User: What surface does this nanobody cover on its target, a bacterial PhoU domain-containing protein?

Target: MYHLLNELFEGVYQGLEMAVCAVRENNQTVAQEVVAMKEEVNRRTQAELERQSHSLAQGDGARLDVLNAEFELTDKLKRIYSLSKRIAKYWL

Starting nanobody: EVQLVESGGGLVQAGGSLGLSCSASGLPFSLLTMGWYRQAPGKQREFVARITLLGRTNYADTVKGRFTISRDNAKNTVYLQMNSLKPEDTAVYYCSSTTFAGREYWGQGTLVTVSS

Reply: It covers a helical surface where nonpolar target residues such as Met18, Val30 and Met37 lie among polar ones, including Glu10, Gln14 and Glu33. All three binding loops, CDR1 to CDR3, take part. Numbering is sequential along each chain, not by an antibody scheme. Every structure and outcome here is computed rather than measured.

User: What does p.Leu32Tyr do in the first round?

Reply: The binder's Leu32, in CDR1, only grazes target Gln14 and Met18. The swap is predicted to weaken binding relative to the parent sequence, meaning the best design so far, and is dropped. Tyrosine stays just as peripheral. Binder Leu31 gains contact with target Cys21, while binder Tyr105 loses its hydrogen bond to target Glu33, but these shifts do not clearly explain the result.

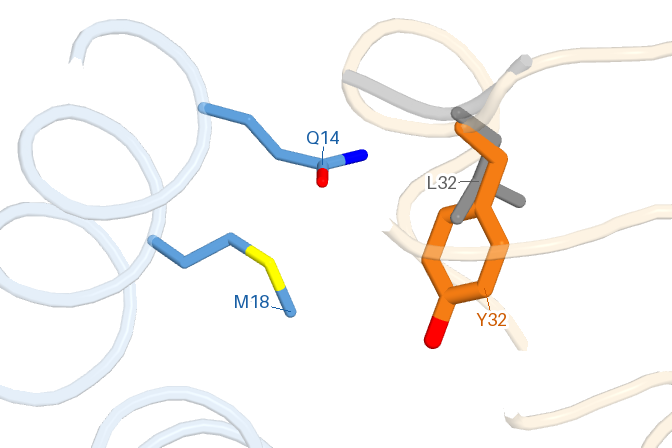
The p.Leu32Tyr swap beside target Gln14 and Met18, with the old side chain gray, the new one orange and target residues blue. The close-ups each come from a single predicted structure, whose polar contacts are dashed; the description keeps to bonds found in a majority of the models.

User: What about p.Leu27Thr, p.Leu54Ser and p.Phe100Leu together?

Reply: In CDR1, Leu27 brushes target Thr29, Val30 and Glu33. In CDR2, Leu54 rests against target Phe9, Glu10 and Tyr13. In CDR3, Phe100 nestles among target Leu8, Gly11, Met37, Glu40, Val41 and Arg44, with a backbone hydrogen bond to Gln14. The result is a large predicted loss, with no reliable bound arrangement. All three side chains shrink, so lost packing is plausible, but no single swap can be blamed.

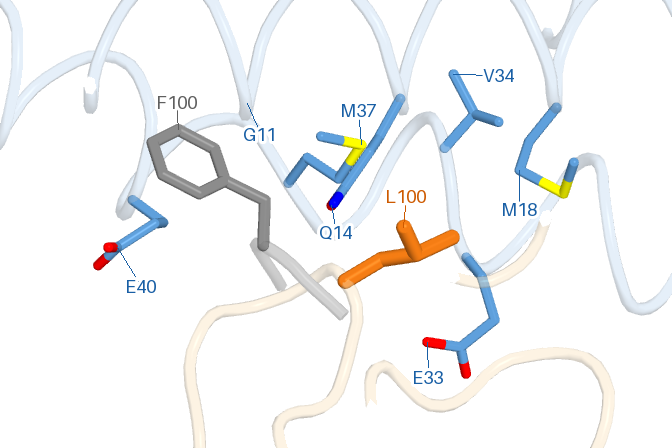
The p.Phe100Leu swap, with target residues including Gly11, Gln14, Met37 and Glu40.

User: And p.Arg103Lys?

Reply: Arg103, in CDR3, forms a salt bridge with target Glu33. Predicted binding is about the same, and the parent sequence keeps arginine. Lysine finds no lasting partner, while binder Thr99 gains contact with target Gln14. The salt bridge appears dispensable, perhaps because water competes well for such charges.

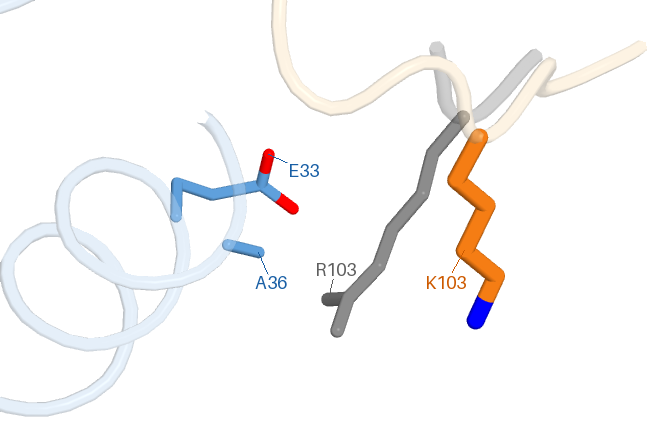
The p.Arg103Lys swap near target Glu33 and Ala36.

User: Suppose p.Arg103Lys comes with p.Leu53Phe and p.Ala101Thr?

Reply: Besides Arg103 and its salt bridge, this alters binder Leu53, which lies against target Tyr13 and Gln14, and binder Ala101, which meets target Ala36 and Met37. The trio is predicted to destabilize the complex severely, leaving the nanobody's placement uncertain. Branched threonine might crowd the space that alanine fills, though this round does not isolate it.

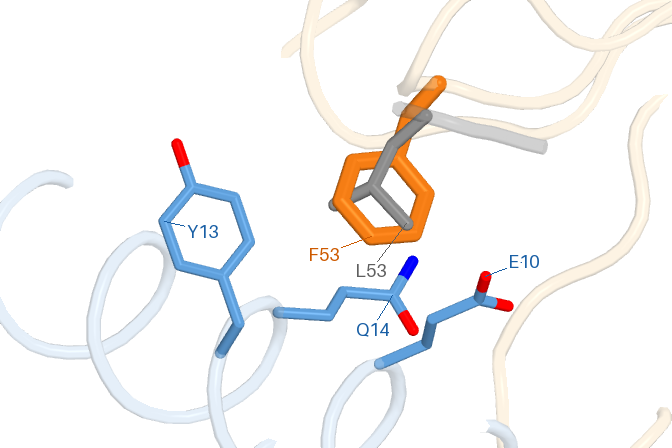
The p.Leu53Phe swap from this combination, with target Glu10, Tyr13 and Gln14.

User: How does p.Leu53Phe fare alone?

Reply: Replacing that CDR2 leucine beside target Tyr13 and Gln14 leaves predicted binding essentially level, so the swap is not kept. The ring retains both neighbors and reaches target Glu10. However, binder Thr52 loses its hydrogen bond and packing with Glu10, and binder Leu54 leaves target Phe9. With some added packing from the other loops, gains and losses may cancel.

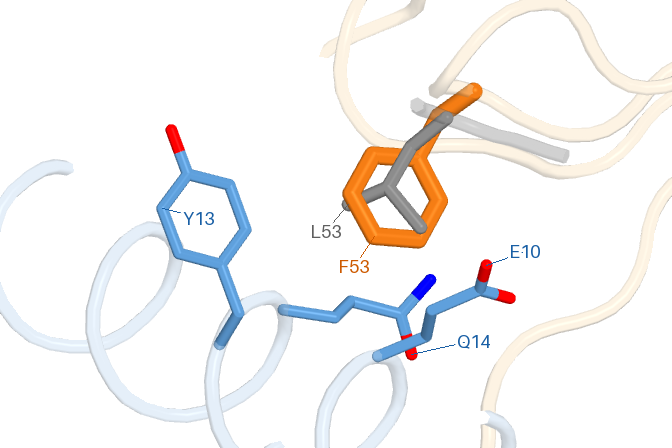
The lone p.Leu53Phe swap beside target Glu10, Tyr13 and Gln14.

User: What happens with p.Phe100His?

Reply: Binder Phe100 occupies the hollow lined by target Gly11, Met37, Val41 and their neighbors. Histidine is predicted to weaken binding greatly, and no dependable pose emerges. It is aromatic too, but smaller and more polar, so it probably fills the hollow less well and costs more to remove from water.

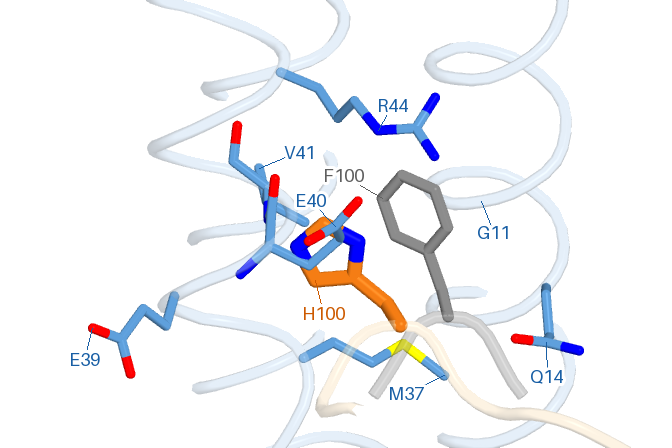
The p.Phe100His variant laid onto the earlier design's pose, with target residues including Gly11, Met37, Val41 and Arg44.

User: And p.Pro28Val, in CDR1?

Reply: Binder Pro28 sits against target Cys21 and Val30. This round gives a large predicted loss. Valine only skims Cys21, and the hydrogen bond from binder Tyr105 to target Glu33 disappears. Since both side chains are nonpolar, proline's shape or its restraint of the loop backbone is probably what matters.

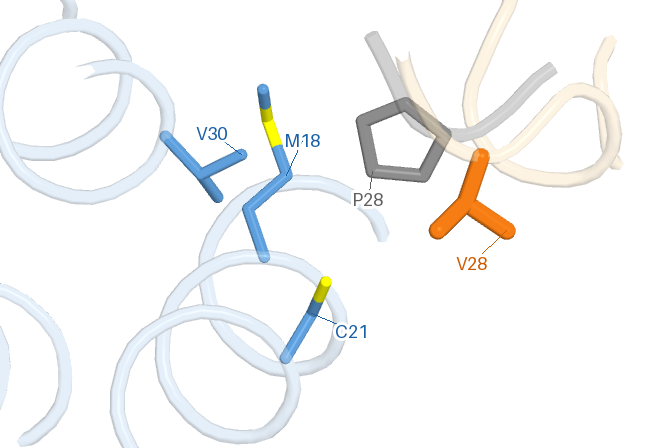
The p.Pro28Val swap near target Met18, Cys21 and Val30.

User: What comes of combining p.Leu53Phe, p.Leu54Phe and p.Arg103Lys?

Reply: The two binder leucines together cover target Phe9, Glu10, Tyr13 and Gln14, while the arginine pairs with target Glu33. The combination is predicted to destabilize the complex. Binder Phe53 adds Glu10, but Phe54 misses Phe9, Lys103 hardly reaches Glu33, and Thr52 loses its hold on Glu10. Two adjacent rings may fit poorly here, although p.Leu54Phe is not tested alone.

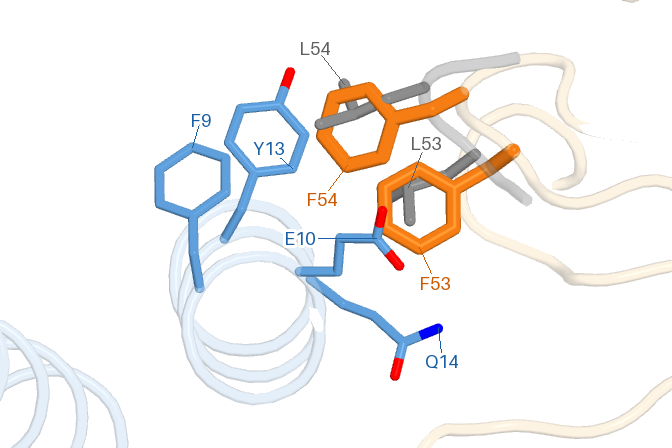
The p.Leu54Phe and p.Leu53Phe swaps with target Phe9, Glu10, Tyr13 and Gln14.

User: How about p.Thr33Val?

Reply: The binder's Thr33, in CDR1, has only marginal contact with target Gln14. The swap is predicted to weaken binding. Valine replaces a hydroxyl with a methyl and keeps the same faint touch, so the contacts do not explain the loss.

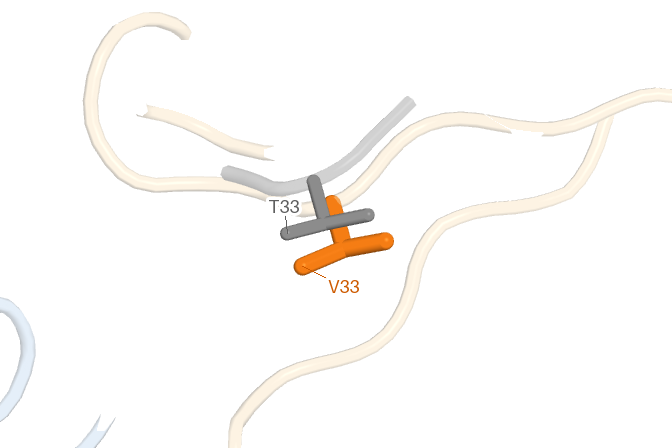
The p.Thr33Val swap, with no target residue close enough to draw.

User: What does p.Leu54Glu do?

Reply: Binder Leu54 leans on target Phe9, Glu10 and Tyr13. The outcome is a predicted loss, so the starting design remains the parent sequence. Glutamate gives up that packing and puts a negative charge near Glu10, which loses its contacts with binder Thr52 and its salt bridge with binder Arg56. Repulsion likely unsettles CDR2, outweighing some new packing in the other loops.

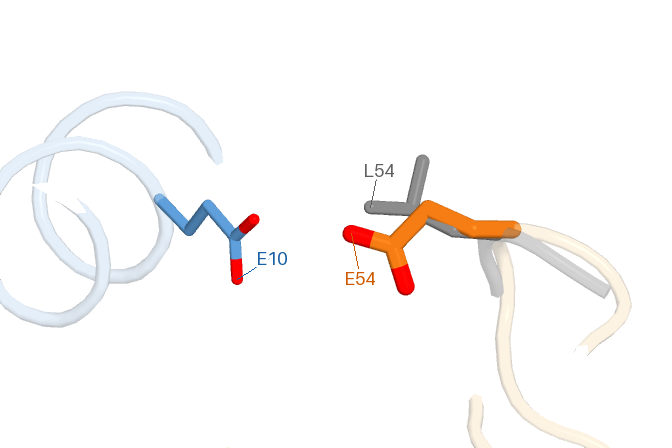
The p.Leu54Glu swap near target Glu10, with the old binder laid onto the new pose.

User: What about p.Leu32Tyr, p.Thr98Ser and p.Ala101Ser together?

Reply: Binder Leu32 grazes target Gln14 and Met18, binder Thr98 grazes Gln14, and binder Ala101 meets target Ala36 and Met37. The set is predicted to strengthen binding and becomes the parent sequence.

Ser101 keeps alanine's packing and adds a hydrogen bond to target Glu33, which loses the one from binder Tyr105. Tyr32 now settles against Met18, while Ser98 stays peripheral. Binder Leu31 also gains target Cys21, and binder Thr99 gains packing with Met18 and Glu33. A small hydrogen bond donor beside a carboxylate and closer packing around Met18 could both help. Credit belongs to the set, especially as Tyr32 alone gives a predicted loss.

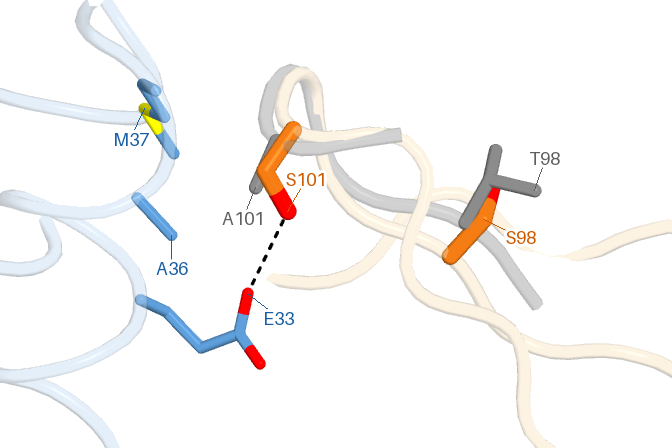
The p.Ala101Ser and p.Thr98Ser swaps with target Glu33, Ala36 and Met37.

User: On that parent sequence, what does p.Phe100Gln do?

Reply: Here binder Phe100 contacts target Gly11, Met37, Glu40 and Val41, and keeps its backbone hydrogen bond to Gln14. The swap is predicted to destabilize the complex greatly. Glutamine still touches Gly11 and Met37 and forms a hydrogen bond to target Arg44, but loses the rest. The polar bond apparently cannot repay the loss of a buried ring.

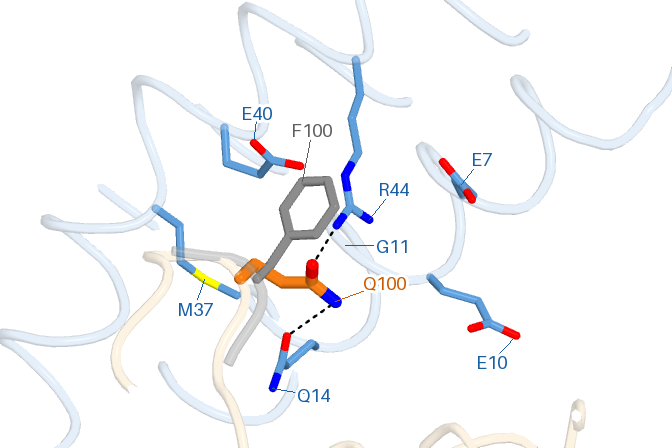
The p.Phe100Gln swap with target residues including Gly11, Met37 and Arg44.

User: And p.Pro28Met, p.Leu31Gln and p.Arg56Lys in one round?

Reply: Binder Pro28 touches target Cys21 and Val30. Binder Leu31 lies across target Glu17, Met18 and Cys21, with a backbone hydrogen bond to Gln14, and binder Arg56 makes a salt bridge with target Glu10. A large predicted loss follows, without a trustworthy pose. Removing proline's restraint and making a nonpolar contact polar may both hurt, but the three effects cannot be separated.

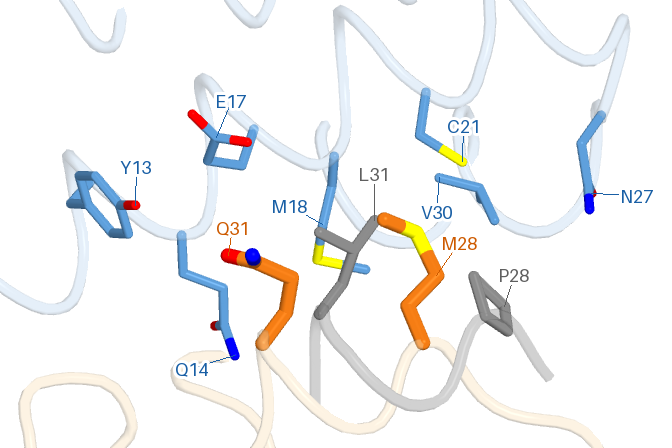
The p.Leu31Gln and p.Pro28Met swaps with target residues including Glu17, Met18, Cys21 and Val30.

User: What happens with p.Asn58Asp?

Reply: Asn58, in the binder's CDR2, has no consistent contact with the target. The swap brings a predicted gain and joins the parent sequence. Aspartate makes no steady contact either, so the interface offers no explanation. An indirect effect on the loop is only a guess.

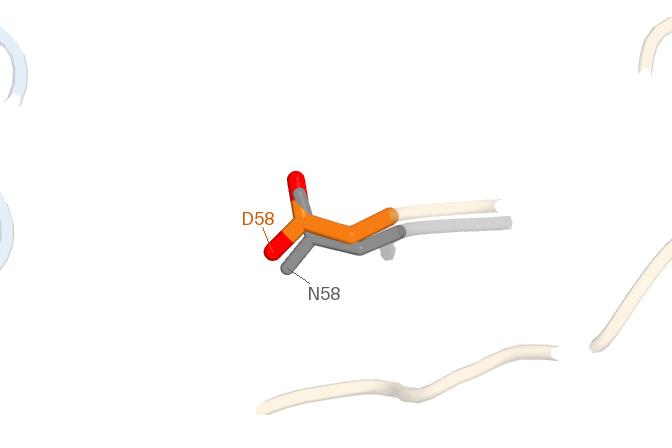
The p.Asn58Asp swap, with no target residue near enough to show.

User: How does p.Thr99Tyr fare?

Reply: Thr99, in CDR3, fits against target Gln14, Met18 and Glu33, and hydrogen bonds to Glu33. Tyrosine is predicted to weaken binding sharply, and the nanobody has no well-defined position. The ring is probably too bulky for this space, and its hydroxyl would lie far from where threonine's sits.

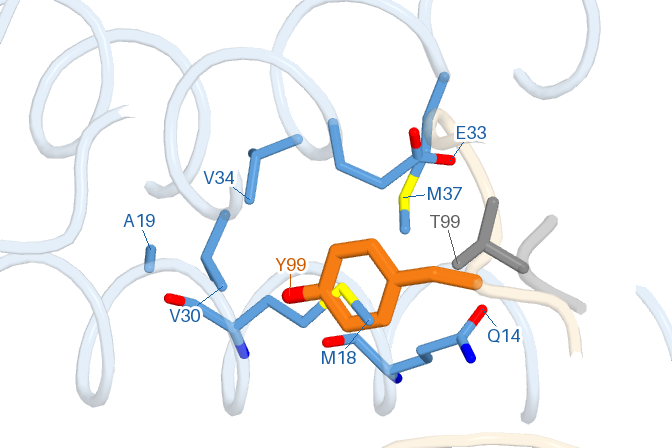
The p.Thr99Tyr variant laid onto the earlier design's pose, with target residues including Gln14, Met18 and Glu33.

User: And p.Phe100Pro?

Reply: In this parent sequence, binder Phe100 touches target Glu7, Leu8, Gly11, Met37, Glu40, Val41 and Arg44, with its backbone bond to Gln14. The predicted loss is large. Proline reaches only Gln14, Met37 and Glu40, the hydrogen bond disappears, and binder Thr99 leaves target Met18. Proline likely underfills the hollow, and its constrained backbone, lacking an amide hydrogen, may add to the cost.

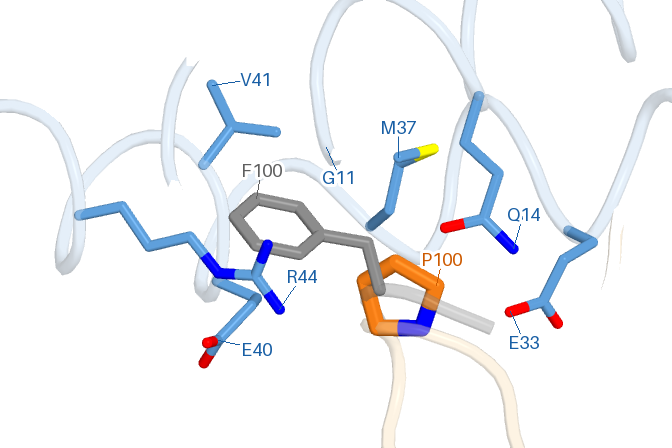
The p.Phe100Pro swap with target residues including Gln14, Met37 and Glu40.

User: What does p.Thr52Ser do?

Reply: Thr52, in CDR2, now rests against target Glu10 without a hydrogen bond. Predicted binding is practically unchanged, so threonine stays. Serine trades that packing for a hydrogen bond to Glu10, apparently an even exchange.

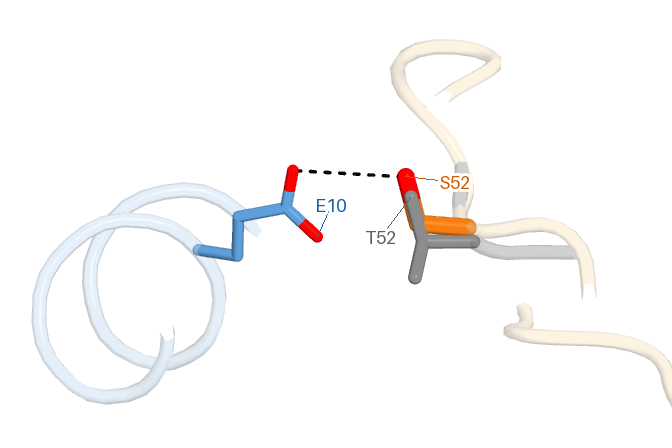
The p.Thr52Ser swap beside target Glu10.

User: Which design is best overall?

Reply: It carries p.Leu32Tyr, p.Asn58Asp, p.Thr98Ser and p.Ala101Ser. It shows a large predicted gain over the start, with a confidently modelled interface.

Final nanobody: EVQLVESGGGLVQAGGSLGLSCSASGLPFSLYTMGWYRQAPGKQREFVARITLLGRTDYADTVKGRFTISRDNAKNTVYLQMNSLKPEDTAVYYCSSSTFSGREYWGQGTLVTVSS

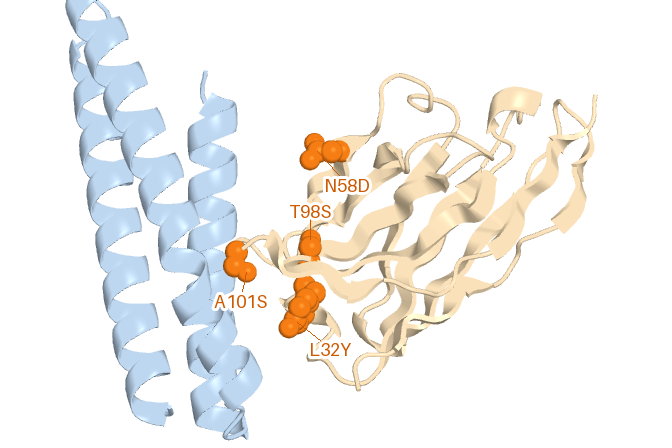
The whole final complex, with the target pale blue, the binder pale orange and side chains that differ from the start as orange spheres.

User: So what does this target want from a binder?

Reply: The predictions favor phenylalanine at binder position 100, filling the hollow around target Gly11, Met37 and Val41. Histidine, glutamine and proline each bring large predicted losses there. On either side they favor small hydroxyl-bearing residues, Thr99 and Ser101, which hydrogen bond to target Glu33, although the evidence for Ser101 comes only alongside Tyr32 and Ser98.

In CDR1, they favor Pro28 and nonpolar Leu31 over the target's Met18, Cys21 and Val30 patch. In CDR2, they favor Leu53 and Leu54 against target Tyr13, with a small side chain at binder position 52 and positive Arg56 beside target Glu10. Binder Thr33 and Asp58 are preferred for reasons the contacts do not reveal, while Ser52, Phe53 and Lys103 are each tolerated singly.

They disfavor a large ring at binder position 99, negative charge at 54, valine in place of Pro28, and a smaller or more polar substitute for Phe100.